Mutations in a minibinder against a Metakinetoplastina peptidylprolyl isomerase

The target was a peptidylprolyl isomerase from Metakinetoplastina: MSRNDCVMMDKIIEGDGKTIPRQGSIVTLDYVGYLPDGRKFDSTIERGKPFVFRVGCGEVIKGWDEGIVQMSKGERSRLTMPPSLAFGSTGFPGIIPPNTVIVFEVTLLDVV

The starting minibinder was: QPSMSFKEFKEAVKKDPFLKKSPVPKFIEEVEKKGLSDKEAAELVLEFLREELRVYMKNGAKLARAAQ

Folding the sequences together gives this model.
């Protein structure tokens, strides 16, 4: 992974420092996603439904696979990712423009 | 204040490998029948589209590979 294609992480709230996802772990997250101008494009909190997935297996956007495995249970962190680790040159029509840096504020609620 | 006009968005949906096979095209047709203002229609479609974004984030890479 090149230095230019890294998830930048800023810890907001410390986790337990012990319960850390491994490749294949099932994680439960709360998140809010922001565009660079500060607009929210999605939020699990507003919808009341945490997001559940298998981490480290290419089943989600690359920046999550790379960032979530650096967090511990209970941690809240800001993950800033270049488009190569998020939605790329395609974006997601109507919500994410092409070639857009994405910011997620993520809380790691559970690891199984 | 979307970065894309509703007309431009509809054209993008027709070309996007994930969205063109999603429920979004049919939902747009249903909304267009309602006679709403462009702002009202865009708000409804955007809410629906956010759910499809979550589908994409969780399974979109697999769907993109299958579309080849």
């Amino acid at each position: 992974m090149s230095r230019n294609d890294c998830v930048m992480m800023d810890k907001i709230i410390e986790g337990d420092g012990k319960t850390i996802p491994r490749q294949g772990s099932i994680v439960t997250l709360d998140y809010v996603g922001y565009l660079p101008d500060g607009r929210k494009f999605d939020s699990t909190i507003e919808r009341g439904k945490p997001f559940v997935f298998r981490v480290g297996c290419g089943e989600v956007i690359k920046g999550w696979d790379e960032g979530i495995v650096q967090m511990s249970k209970g941690e809240r962190s800001r993950l800033t990712m270049p488009p190569s680790l998020a939605f790329g040159s395609t974006g997601f029509p109507g919500i994410i423009p092409p070639n857009t840096v994405i910011v997620f504020e993520v809380t790691l609620l559970d690891v199984v | 204040q979307p970065s894309m006009s509703f007309k431009e968005f509809k054209e993008a949906v027709k070309k996007d490998p994930f969205l063109k096979k999603s429920p979004v095209p049919k939902f747009i047709e249903e909304v267009e029948k309602k006679g709403l203002s462009d702002k009202e229609a865009a708000e409804l479609v955007l809410e629906f589209l956010r759910e499809e974004l979550r589908v994409y984030m969780k399974n979109g890479a697999k769907l993109a590979r299958a579309a080849q």

Every structure and outcome below reflects a computed view of the interface, and none was measured in a laboratory.

The first design, L49W in helix 3 of the binder, was expected to be a weaker binder than the starting sequence. The leucine had rested against target F92, G94 and I95, all in one loop. With tryptophan, the binder could not be placed reliably, possibly because the indole was too large for the space beside that loop. The starting sequence remained the running best.

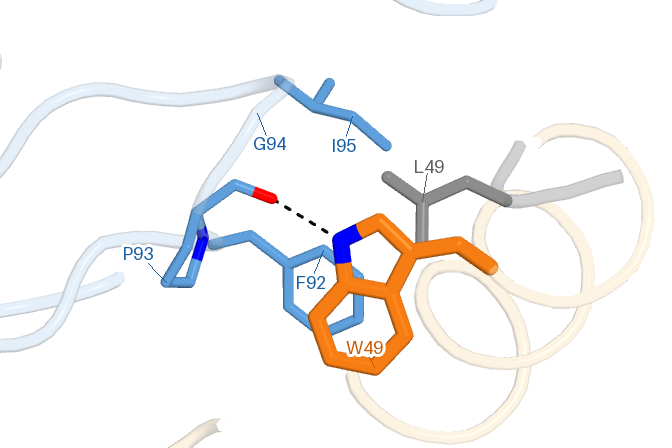
L49W is shown with target F92, P93, G94 and I95, with the old side chain in gray, the new one in orange and target residues in blue. The close-ups each come from a single predicted structure, whose polar contacts are dashed; the description keeps to bonds found in a majority of the models.

F18M, in a binder loop, left predicted binding about the same and was not kept. The phenylalanine had touched target F92, whereas methionine found no consistent partner. Elsewhere, binder M4 reached target P93 and G94 and binder R50 reached target I95, while binder D16 and L49 lost contacts with those same residues. The gains and losses may have offset each other.

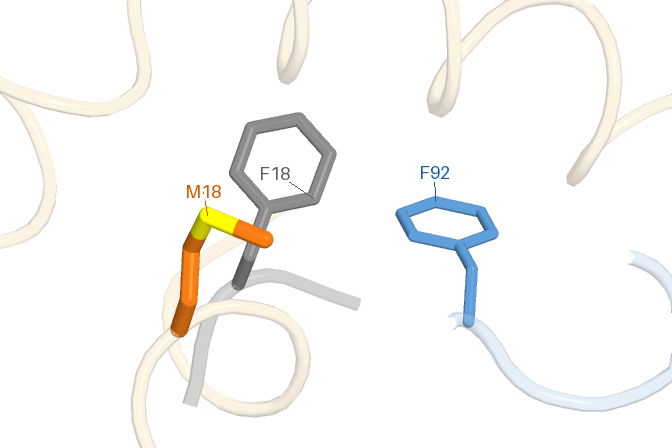
F18M is shown with target F92.

The next design, L49F, was predicted to be harmful and was discarded. As with tryptophan, an interface in which leucine met target F92, G94 and I95 gave way to an uncertain binding mode. Both replacements were hydrophobic, which suggested that the difficulty lay in the size or rigid shape of an aromatic ring.

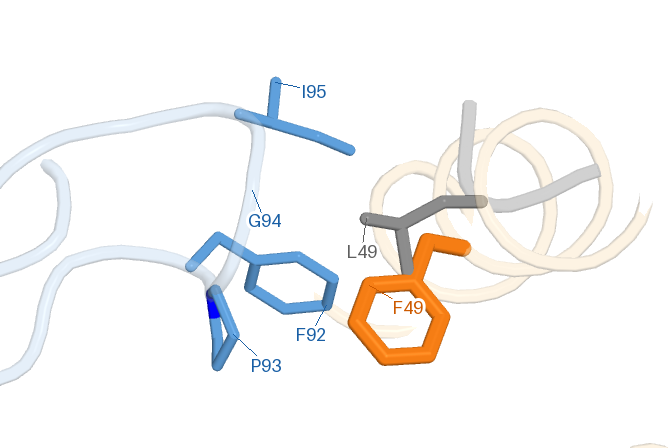
L49F is shown with target F92, P93, G94 and I95.

E43R, in helix 3, improved predicted binding and became the running best. Neither glutamate nor arginine made a lasting contact with the target. Binder M4 gained contacts with target P93 and G94, and binder L46 with target G94, while binder D16 drew back from target P93 and binder L49 from target G94 and I95. The charge reversal may have acted indirectly, but the contacts did not establish how.

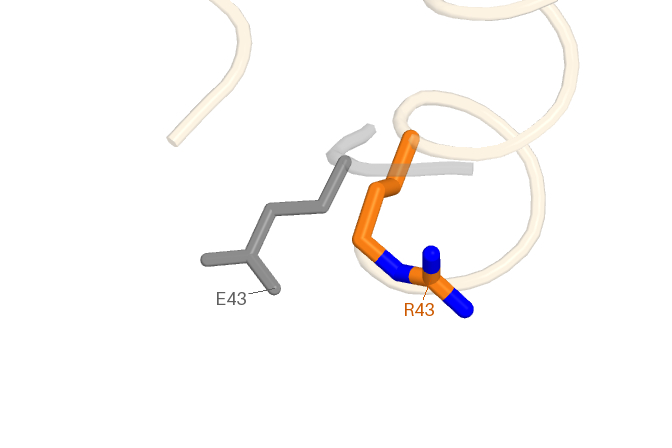
E43R is shown, with no target residue near enough to be drawn.

Adding A12V/N59R to the E43R design reduced predicted binding, and the pair was dropped. In helix 1, valine touched target P93 as alanine had. In the loop after helix 3, binder N59 had formed a backbone-to-backbone hydrogen bond with target E59, which arginine did not maintain. Binder M4, L46 and R50 also lost contact with target P93, G94 and I95, respectively. Either mutation could have been responsible.

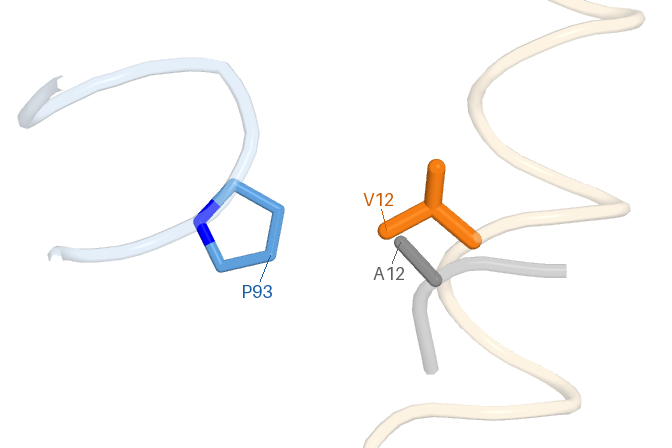
A12V is shown with target P93.

The L63F/A67K design, with both mutations in helix 4, was expected to be a much weaker binder and was not retained. Neither original residue had steadily engaged the target, yet the variant had no dependable placement on it. A larger ring or an added charge might have disturbed the helix's position, although the contacts offered no explanation.

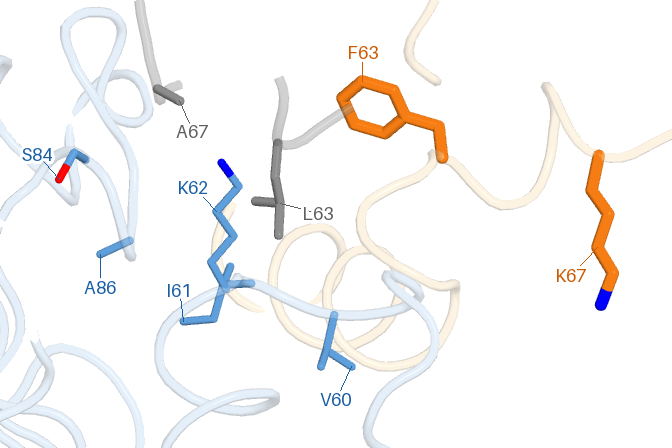
L63F/A67K is shown superimposed on the earlier design's pose, with target V60, I61, K62, S84 and A86.

D16H, in the loop after helix 1, was predicted to be helpful and joined E43R in the running best. Aspartate had only grazed target T90 and P93. Histidine formed a hydrogen bond to the backbone of target G91 and lay against target F92 and P93. Binder P17, E52 and R54 also gained packing contacts with target T90, F92 and D42, respectively. An imidazole ring can both hydrogen bond and cover nonpolar surface, which probably suited this loop better than a small carboxylate.

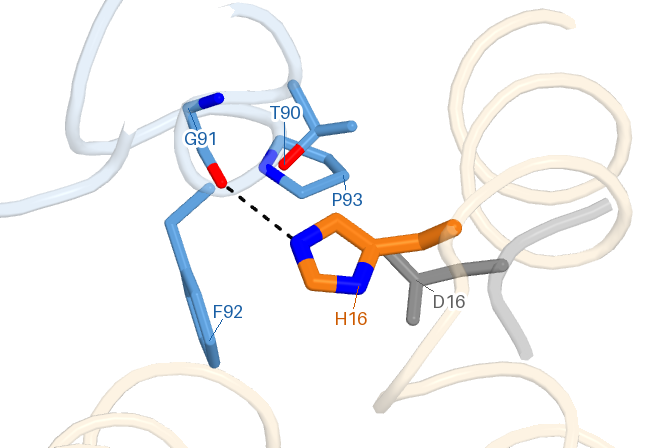
D16H is shown with target T90, G91, F92 and P93.

With A12I in helix 1, predicted binding was reduced, so alanine stayed. Isoleucine still touched target P93, but binder M4 lost target G94, and binder H16 and E52 lost target F92. A larger, branched side chain may have held the target loop away from its other partners, a reading also compatible with the earlier design containing valine.

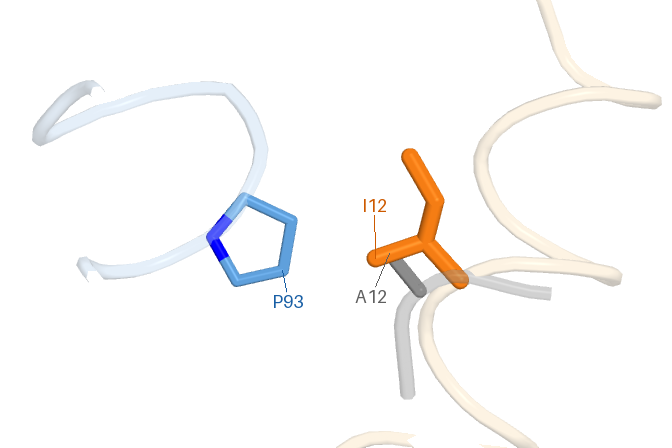
A12I is shown with target P93.

F9M/H16D was predicted to be very harmful and was set aside. Binder F9, in helix 1, had covered target P93 and G94, whereas methionine made no persistent contact. Returning to aspartate at position 16 removed the hydrogen bond to target G91 and the close fit against target F92 and P93. Binder P17 and E52 also lost contacts with this loop, though binder K62 reached target G58. Both mutations took a ring away from target P93, and their effects could not be separated here.

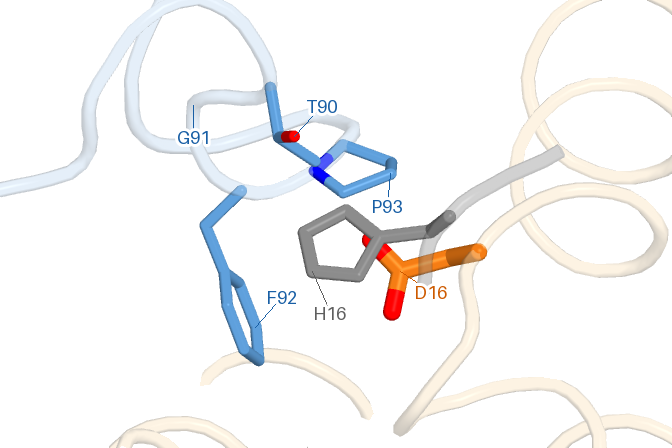
H16D is shown with target T90, G91, F92 and P93.

L19E, in the same binder loop as H16, greatly reduced predicted binding and was rejected. Leucine had sat against target F92 and P93, but glutamate engaged neither. Binder M4 and F9 lost target P93, and H16 lost its hydrogen bond to target G91. Instead, binder V13 and F18 met target P93, and H16 met target T90. Placing a charge beside these nonpolar rings was probably costly enough to rearrange the patch.

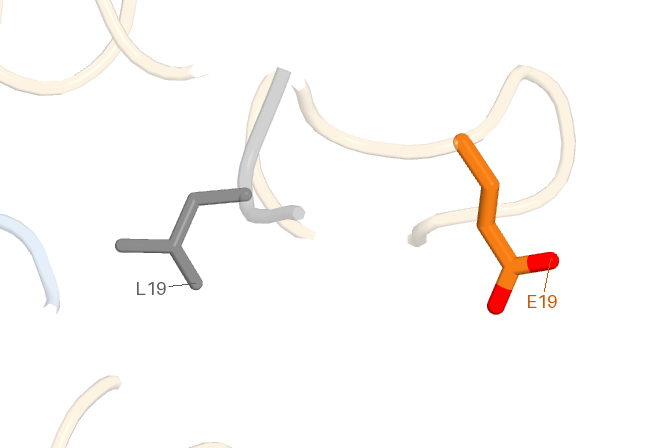
L19E is shown with the old binder superimposed on the new pose and no target residue near enough to be drawn.

R54A, in helix 3, was predicted to be harmless but brought no clear gain and was not carried forward. Arginine had formed a salt bridge with target D42 while also lying against the like-charged target R47. Alanine only brushed target R47 and F51. Binder L53 gained contact with target D42, and binder F18 and E52 lost target F92. The attraction and repulsion experienced by arginine may have roughly cancelled, leaving the salt bridge worth little overall.

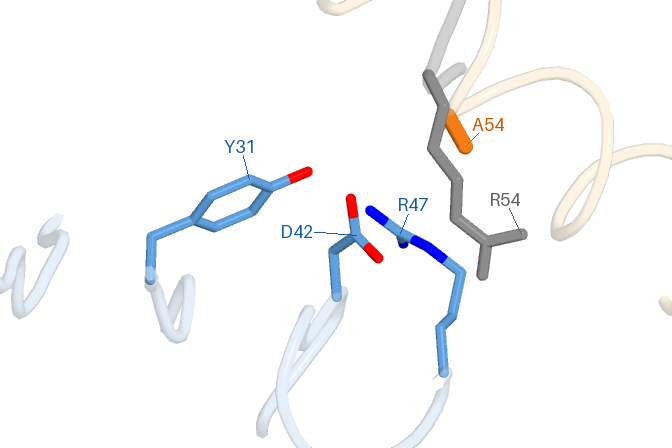
R54A is shown with target Y31, D42 and R47.

The A61P design was expected to be a stronger binder and became the running best, alongside D16H and E43R. Near the start of helix 4, alanine had made no regular contact, whereas proline settled against target V60 and I61. Binder R65 gained a hydrogen bond to the backbone of target G58, binder M57 reached target F51, and binder L49 reached target P93. Some packing by binder F18, E52 and R54 was lost. Proline is often well tolerated in the first turn of a helix, and here it may have supplied both rigidity and a nonpolar surface.

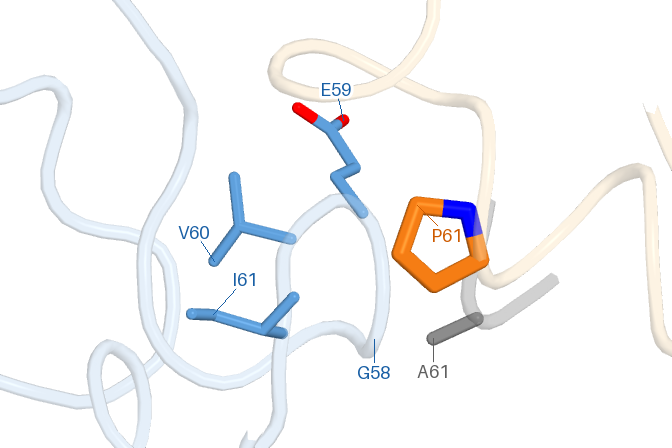
A61P is shown with target G58, E59, V60 and I61.

H16D, now made alone, reduced predicted binding, and histidine was retained. The hydrogen bond to target G91 and the packing against target F92 and P93 gave way to glancing contacts with target T90 and P93. New contacts from binder F18 to target F92 and from binder P61 to target E59 apparently did not compensate. The preference for histidine thus held in a second background.

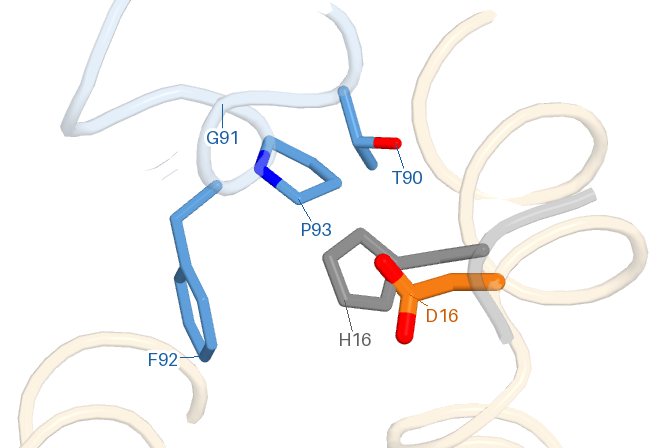
H16D is shown with target T90, G91, F92 and P93.

N59G/L63I was predicted to be helpful, and both mutations entered the running best. Glycine preserved the hydrogen bond between the backbones of binder residue 59 and target E59, an interaction that needs no side chain. In helix 4, isoleucine had no steady target partner, like the leucine before it. Neighbouring binder K58 gained contact with target F53. Glycine's backbone freedom may have eased the turn into helix 4, but neither mutation was tested alone.

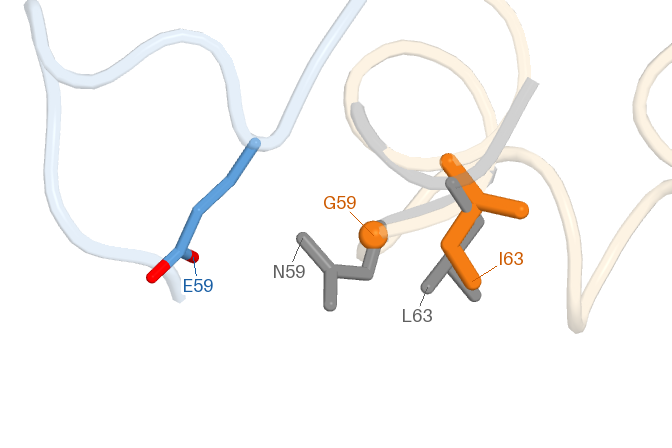
N59G/L63I is shown with target E59.

The L49D design was expected to be a far weaker binder and was discarded. Leucine had by now been contacting target F92 and P93, while aspartate lay against target F92 and I95. Binder H16 shifted from target F92 to T90 and P93, binder K58 lost target F53, and binder R65 lost its hydrogen bond to target G58. Burying a carboxylate among nonpolar side chains was a likely cost. Together with the aromatic variants, this suggested that position 49 needed both hydrophobicity and moderate size.

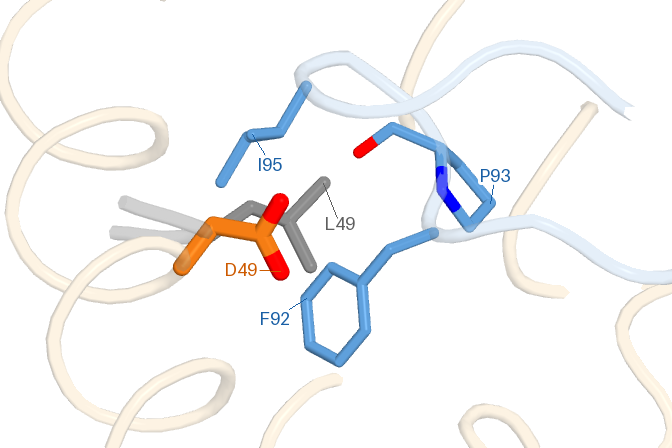
L49D is shown with target F92, P93 and I95.

Predicted binding was sharply reduced by G60T/R65H in helix 4, and neither mutation was kept. Threonine, like glycine, only skimmed target E59, while histidine did not reproduce arginine's hydrogen bond to the backbone of target G58. Binder K58 lost its hydrogen bond to target V52 and its contact with target F53, and binder P61 lost target V60, although binder H16 and M57 gained target P93 and Y31, respectively. Threonine might have strained the turn, histidine might have lacked the reach, or both.

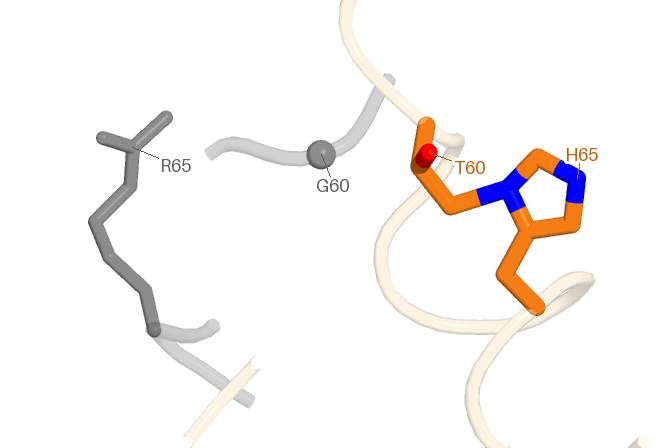
G60T/R65H is shown with the old binder superimposed on the new pose and no target residue near enough to be drawn.

With E52I in helix 3, predicted binding was essentially unchanged, and the running best stood. Both side chains made only marginal contact with target F92, and binder H16 lost its contact with that residue. Position 52 seemed too peripheral for added hydrophobicity to help.

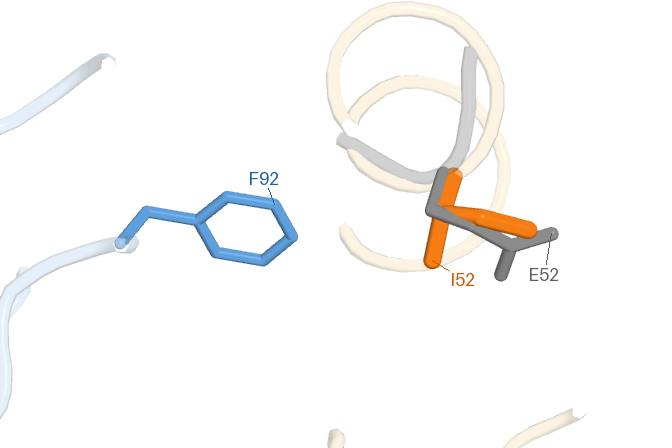
E52I is shown with target F92.

Y56R, one turn further along helix 3, was predicted to be very harmful and was not adopted. Tyrosine had nestled against target F87 and F92, and with arginine no reliable arrangement of the complex emerged. A flexible, charged side chain was probably a poor substitute for a ring in this aromatic cluster.

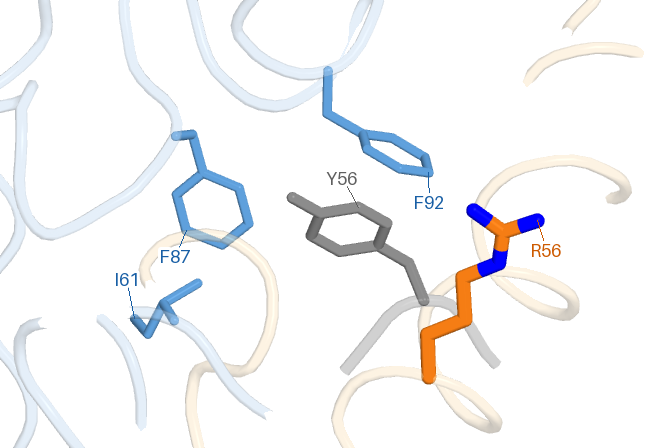
Y56R is shown superimposed on the earlier design's pose, with target I61, F87 and F92.

The reversion P61A greatly reduced predicted binding, so proline stayed. It had contacted target E59, V60 and I61, of which alanine retained only I61, and binder K58 lost target F53. This agreed with the earlier gain from A61P and supported the inference that the ring both filled space and helped position the preceding loop.

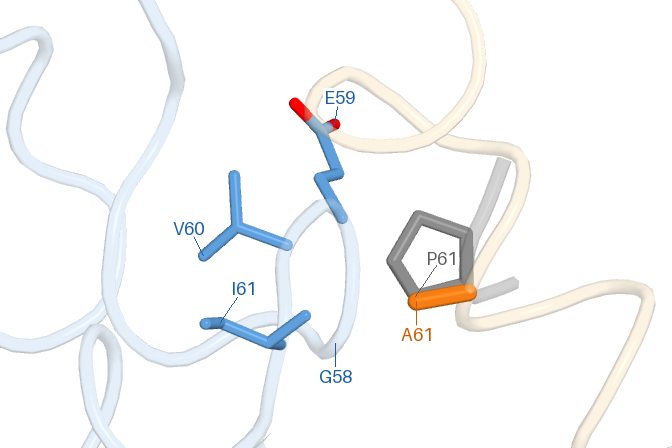
P61A is shown with target G58, E59, V60 and I61.

The best design overall carried D16H/E43R/N59G/A61P/L63I, had a confidently predicted interface and was expected to be a much stronger binder than the start. Its sequence was: QPSMSFKEFKEAVKKHPFLKKSPVPKFIEEVEKKGLSDKEAARLVLEFLREELRVYMKGGPKIARAAQ

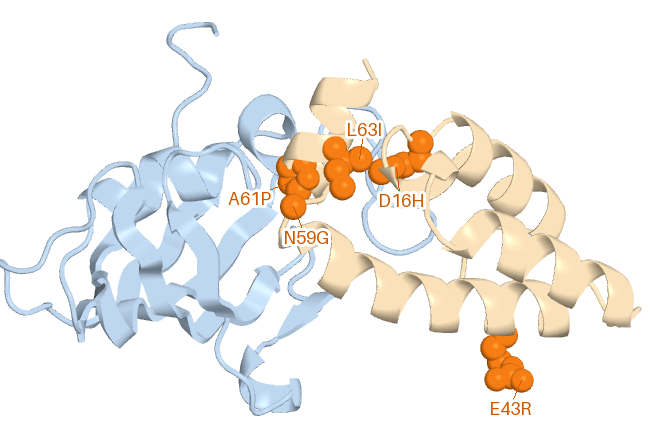
The whole final complex is shown with the target in pale blue, the binder in pale orange and the side chains that differ from the start as orange spheres.

The predictions favored a binder that surrounded the target's T90 to I95 loop with closely fitting, mostly nonpolar side chains. On the binder, these were a small alanine at 12, leucines at 19 and 49, and a histidine at 16 that hydrogen bonded to the backbone of target G91. Binder F9 also covered this loop, though it was never changed alone. Helix 3 presented an aromatic Y56 to target F87 and F92. Binder L53 and M57, neither of which was varied, reached further into the aromatic surface that included target F41, W64 and F104.

At a second patch, around target F51 to F53 and G58 to I61, the predictions favored proline at binder position 61, with binder K58, G59 and R65 hydrogen bonding to the target backbone. Support for binder G59 and I63, and for keeping G60 and R65, came only from paired mutations. Arginine was preferred to glutamate at binder position 43 without a direct contact, while positions 18, 52 and 54 tolerated the substitutions tried. The predictions argued against acidic residues at binder positions 16, 19 and 49, aromatic rings at 49, added bulk at 12, arginine at 56, alanine at 61 and the L63F/A67K pair.